# Tuning a minibinder against a Streptomyces SMI1/KNR4 family protein

The target, an SMI1/KNR4 family protein: MMIGDKEGSPSMDALRRLMPPHEGAGEVVDWPRVERAWGLRFPTDFKEFAAVYGAGSMDSHLSLMVPEISAEGRPYGEMEEETLLAQDEWDDDAVAKPEGVTAGAESLLTWGVSAGADLLCWLAQDENPDLWPVVVRIHSKDEWVLYPCGMAEFLRRLIVDDFDDYPLSLELNSGHASPRFLTHAEQRRIRESGRNPWEGIID

The 75-residue starting minibinder: MTLTEKKMQQIKDKLGIPDNSLYVKVFLELIVNAMDSKKEGKEKKLKKYIRHKAIIHGLPVEEVIKAVAEVSGLS

Computed backbone of the complex, before any changes:
């Protein structure tokens, strides 16, 4: 490819090494249509993640979602629903918010969910989506924690255990090993063949 | 076949779930948590866990919620 160094971010390059996509991974997304329907632009690393991996799960513990549109051209699907749920949690007075953050709930956009019921979001305030930090509602702590990095870097750090405090309620099954990523379609294909999609993952 | 086994088979058939230990464990865990949550009045928190498990395993979310609710006596 002649456009070279702009095709992938360093964090996405690291992800591909740490968590190689299986054959058939990745989705083709009509980003202009999706972005018009959703009323915002998505981060570059998220678009690359969708192209390389698609919607799916890491180690049966963490799922990454891709935005969908209804037949009527509106935001739809799991990502839309989990975003609405995250906004409700943000408005809950009992849940601690990150110090110094003045954002309203409308700034939250959920990109991932965990087996521990954590919500992995962006704080989507900046007009440049590549500057959106990750903010996680950590269920076991009943609090929101801000991480000054993008999604791909967050995932890289998660895999290599590069956080002082683990940012999810439950650790990935693989620990320090390469996690298995399976698209939802590949999980279904393996499941329908009578096999365990997560066979070999040590807990 | 017991009533519980019948309900589990109906869920597995409806969702296309193979007969293996992972999905038996996943659904049994959800059913047990649903029954405990009903006793404690924590059905809202349980629905959140069910949603995330369904999403993670690429299962139809609303059908999983419905199936677990039916087996567990949740409303």

The target's site has an acidic helical face (E78, E81, E82, E89), a stretch of mostly small residues from V113 to A117, and a helix bearing H184, R188 and R191. The binder's third helix lies across these, while its second meets the target's loop around N196.

All structures and outcomes here are computed, not measured, and real binding may differ. Each variant is built from and compared with the incumbent, the best design so far.

## L22I and G58A

Changing L to I at position 22 and G to A at position 58 increases predicted affinity. Binder residue 22 still touches target N196 and W198. In the loop after helix 3, A58 turns glycine's glancing contacts into packing against target H184 and Q187 and a backbone hydrogen bond to R191. That snugger fit may explain the gain, but neither mutation is tested alone. Both carry forward.

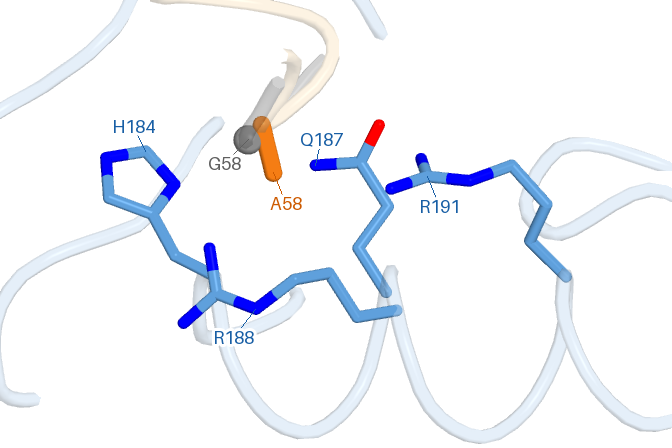
G58A beside target H184, Q187, R188 and R191, with the old residue gray, the new orange and the target's blue. The close-ups each come from a single predicted structure, whose polar contacts are dashed; the discussion ignores those that don't recur across predictions.

## V61L

With V to L at position 61, modelled affinity sinks below the incumbent's. This helix 4 residue trades a faint touch on target E78 for one on E81, which hardly explains the loss. V61 stays.

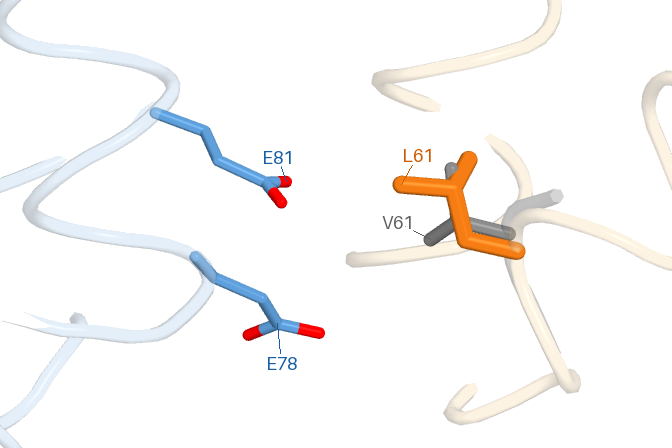
V61L near target E78 and E81.

## I55Q

Mutating I to Q at position 55 sharply weakens predicted affinity. From helix 3, isoleucine rests against target E78, E82 and V113, a surface that plausibly prefers hydrocarbon to a polar amide. The variant cannot be placed reliably, so its contacts are unknown, and it is dropped.

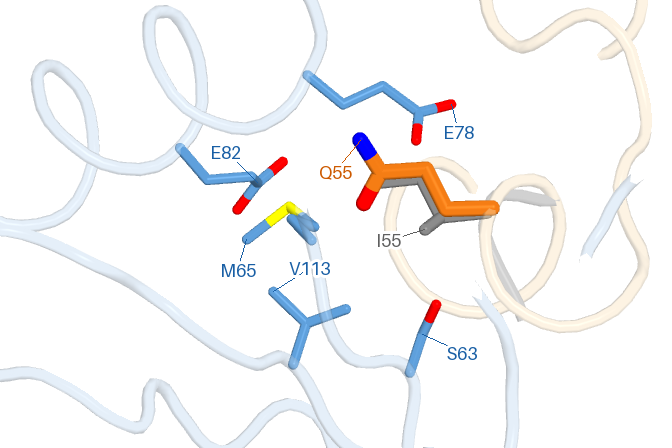
I55Q laid onto the earlier design's pose, with target S63, M65, E78, E82 and V113.

## K53L

After K to L at position 53, computed binding improves greatly. Lysine only grazes target A115, and leucine has no lasting target contact, but the pose shifts. Binder P18 and D19 gain hydrogen bonds to target N196 and S60, respectively, while binder I22 leaves N196 and Y23 leaves R191. Leucine may act indirectly, by changing how the binder's helices settle together. This becomes the incumbent.

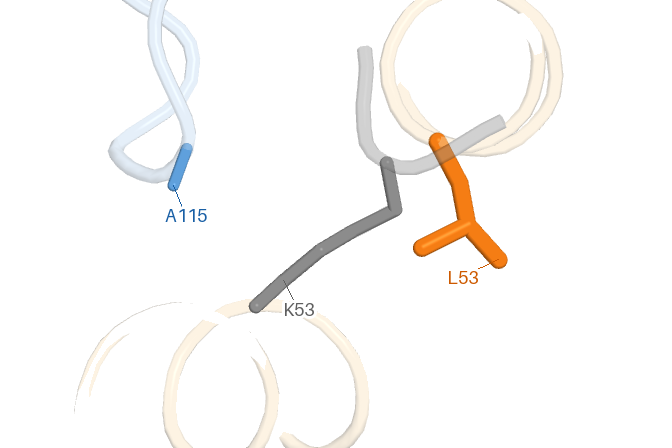
K53L near target A115.

## Y49I and A58E

Y to I at position 49, with A to E at position 58, sends expected affinity down. Isoleucine gives up tyrosine's packing and hydrogen bond with target H139 and scarcely reaches A117. Binder E58 adds salt bridges to target R188 and R191. Losing the ring may outweigh them, though either mutation could be responsible. Neither is kept.

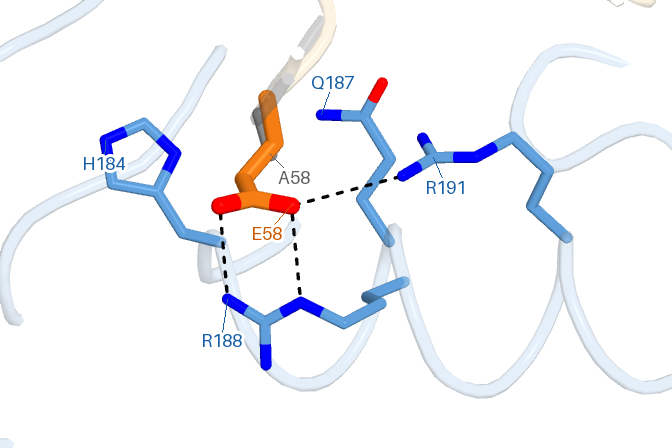
A58E among target H184, Q187, R188 and R191.

## I22Q and L59Y

Changing I to Q at position 22 and L to Y at position 59 leaves predicted affinity about the same. Binder residue 22 exchanges a backbone hydrogen bond with target I202 for contact with D203. Tyrosine packs and hydrogen-bonds with target R191, which leucine only brushes. Gains and losses may cancel, and the incumbent stands.

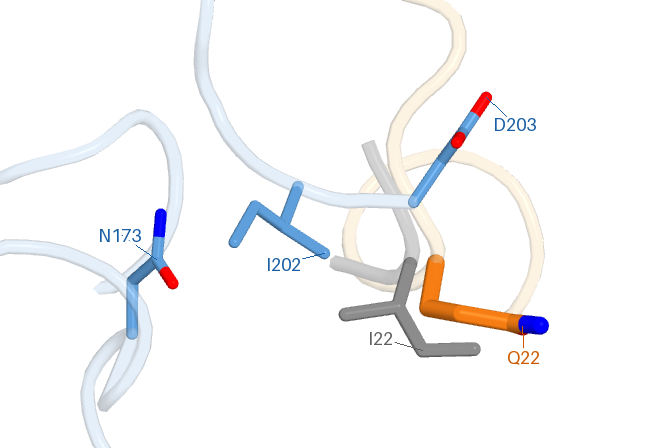
I22Q near target N173, I202 and D203.

## I22Y

With I to Y at position 22, modelled affinity stays level. The backbone bond to target I202 goes, while the ring lies against L170 and D203. This position seems tolerant, and I22 remains.

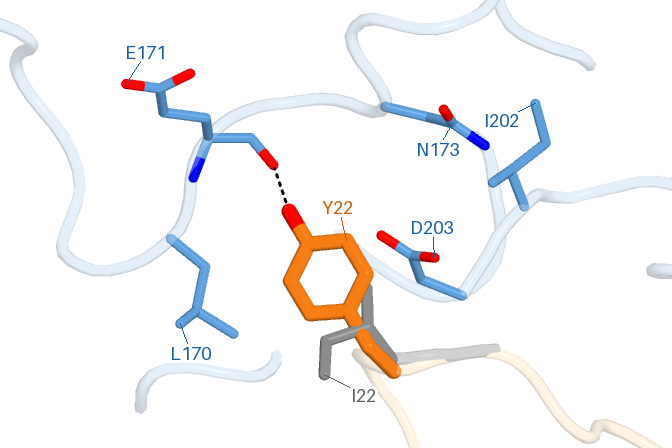
I22Y beside target L170, E171, N173, I202 and D203.

## I56Y

Mutating I to Y at position 56 severely weakens predicted affinity. Isoleucine nestles against target S60, S114 and A115, with its backbone hydrogen-bonded to S57 and Q187. Tyrosine gains a bond to the A115 backbone but loses both original bonds, and binder P18 and I22 lose theirs too. The ring is probably too bulky here, and I56 stays.

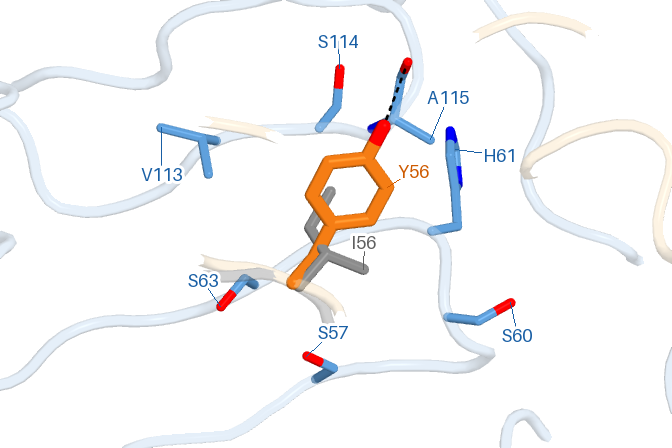
I56Y among target S57, S60, H61, S63, V113, S114 and A115.

## K45L

After K to L at position 45, computed binding holds steady. This helix 3 lysine has no consistent target partner, and leucine merely skims target H139, apparently burying too little to matter. The incumbent stands.

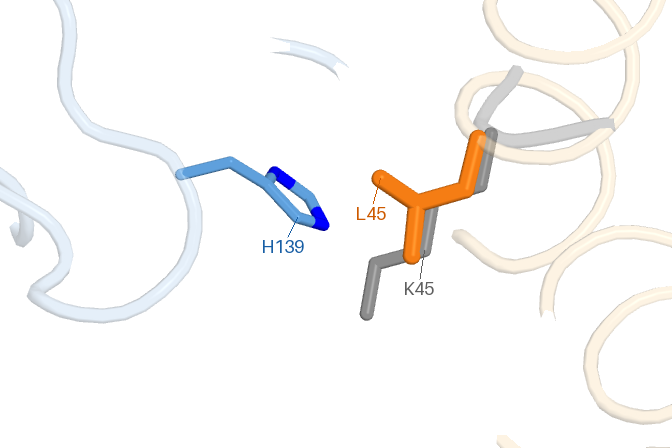
K45L near target H139.

## V26I and A58N

V to I at position 26, with A to N at position 58, sends expected affinity far down. In helix 2, residue 26 loses its packing against target L170. Asparagine retains alanine's contacts with target H184 and R191, but binder P18 and D19 lose their bonds to target N196 and S60. The damage seems to spread beyond the mutated sites, and cannot be assigned to either one. Both mutations are dropped.

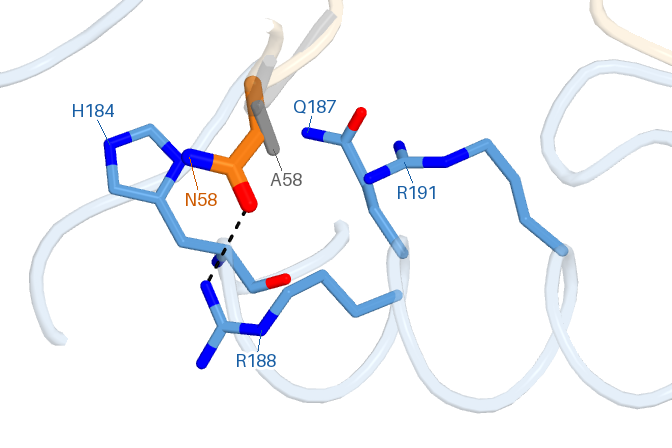
A58N among target H184, Q187, R188 and R191.

## F27A

Changing F to A at position 27 increases predicted affinity. From helix 2, phenylalanine touches target A115 and A117, whereas alanine reaches only A115. Binder I22 also loses its backbone bond to target I202. Lost contacts do not explain a gain, but a smaller side chain may relieve crowding. This becomes the incumbent.

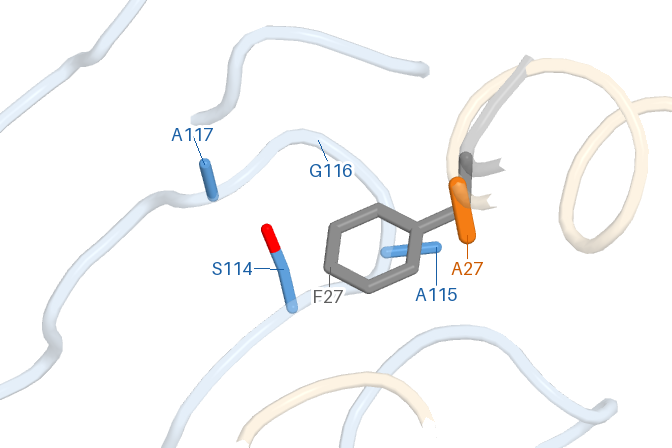
F27A beside target S114, A115, G116 and A117.

## R51E and L59H

With R to E at position 51 and L to H at position 59, modelled affinity stays level. A salt bridge to target E82 gives way to a negative charge near E81 and E82. Histidine's fuller contact with target R191 may compensate, as may a hydrogen bond from binder H52 to the target's S114 backbone. Neither mutation is kept.

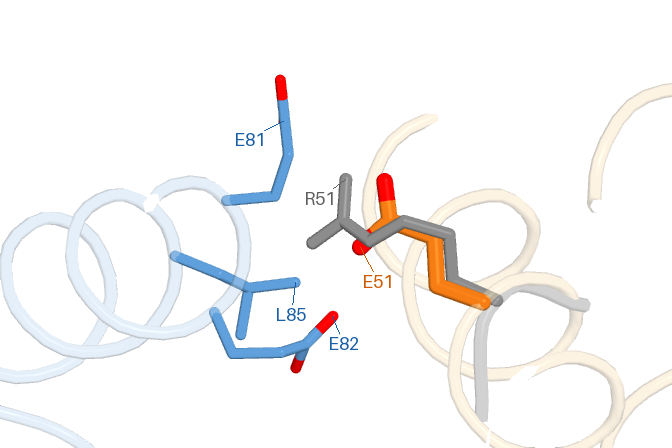
R51E near target E81, E82 and L85.

## D19G and Y49F

Mutating D to G at position 19 and Y to F at position 49 leaves predicted affinity much as it is. Glycine surrenders aspartate's hydrogen bond to target S60 and contact with W198. Phenylalanine loses the hydrogen bond to target H139 but still lies against it and A117, suggesting that the ring matters more than the hydroxyl. The incumbent stands.

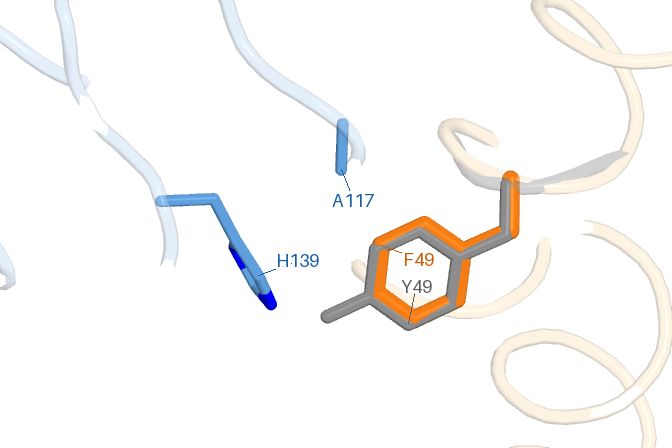
Y49F beside target A117 and H139.

## K25N

After K to N at position 25, computed binding holds steady. This helix 2 lysine only grazes target D203, so asparagine's lack of a partner presumably costs little. K25 stays.

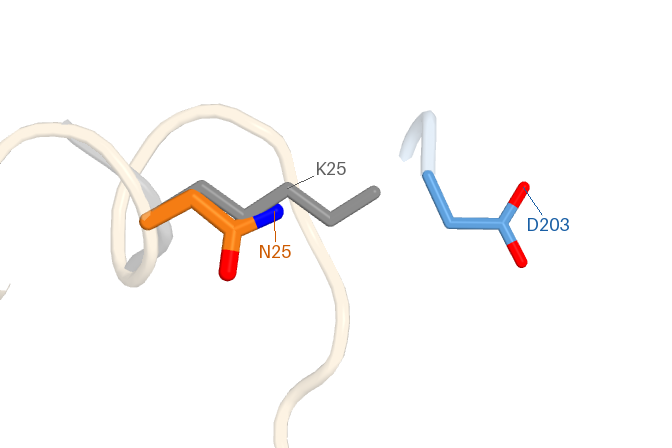
K25N near target D203.

## Y23K and K48E

Y to K at position 23, with K to E at position 48, leaves expected affinity flat. Tyrosine's broad packing and bonds to the target's E171 and N173 backbones give way to contacts with H61 and A115 and a salt bridge to D203. Binder E48 faces target E89 with a like charge, but binder K45 takes over that salt bridge, perhaps cushioning the loss. Neither mutation is kept.

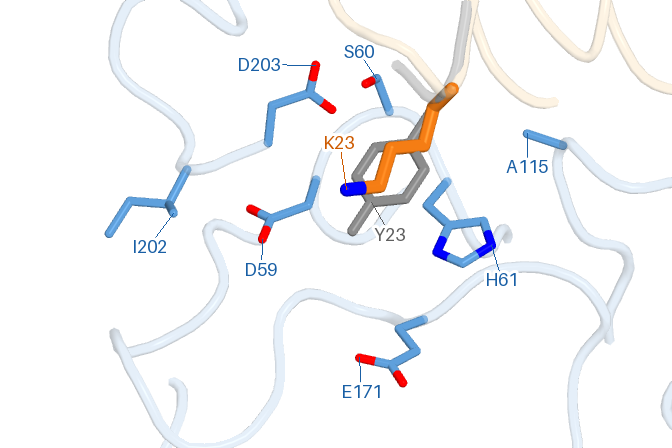
Y23K among target D59, S60, H61, A115, E171, I202 and D203.

## L59F

Changing L to F at position 59 does not appreciably alter predicted affinity. Like tyrosine and histidine at this loop position, phenylalanine meets target R191 more fully than leucine does, without evident benefit. L59 stays.

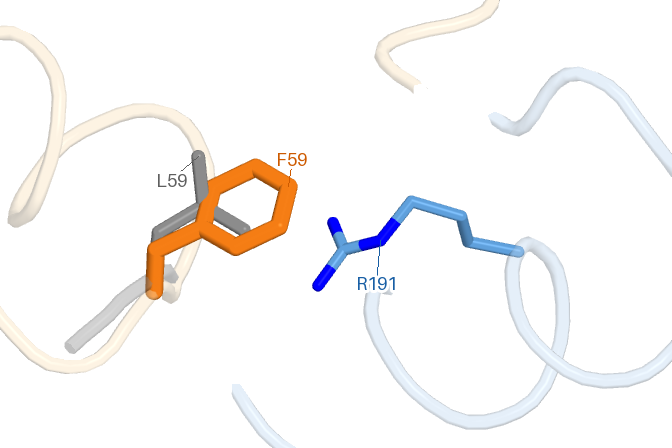
L59F beside target R191.

## The resulting design

The best design carries L22I, F27A, K53L and G58A, and is predicted to bind far better than the start, with a confidently modelled interface.

Its sequence: MTLTEKKMQQIKDKLGIPDNSIYVKVALELIVNAMDSKKEGKEKKLKKYIRHLAIIHALPVEEVIKAVAEVSGLS

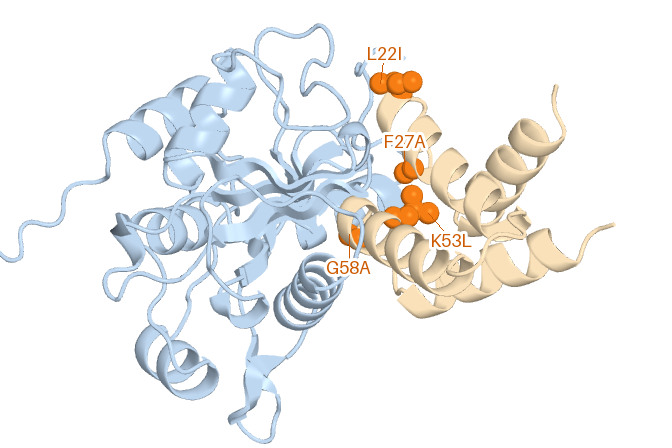
The whole final complex, with the target pale blue, the binder pale orange and side chains that differ from the start as orange spheres.

## What this target wants

The predictions favor an interface built on binder helix 3. Its K48, R51 and H52 complement target E89 and E82, although charge reversals at 48 and 51 are each tolerated alongside another mutation. Binder I55 and I56 look less forgiving: keep them aliphatic, avoiding a polar amide at 55 or a large ring at 56. An aromatic ring does appear useful at 49, against target A117 and H139.

Around this core, binder P18, D19 and Y23 contact the target's loops, though the latter two seem replaceable. The predictions favor leucine at binder position 53, despite its lack of steady target contact, and alanine over phenylalanine at 27. Valine at 26 and alanine at 58 are the safer choices, on the evidence of paired mutations only. Adding rings at 22 or 59 brings more packing but no predicted gain in affinity.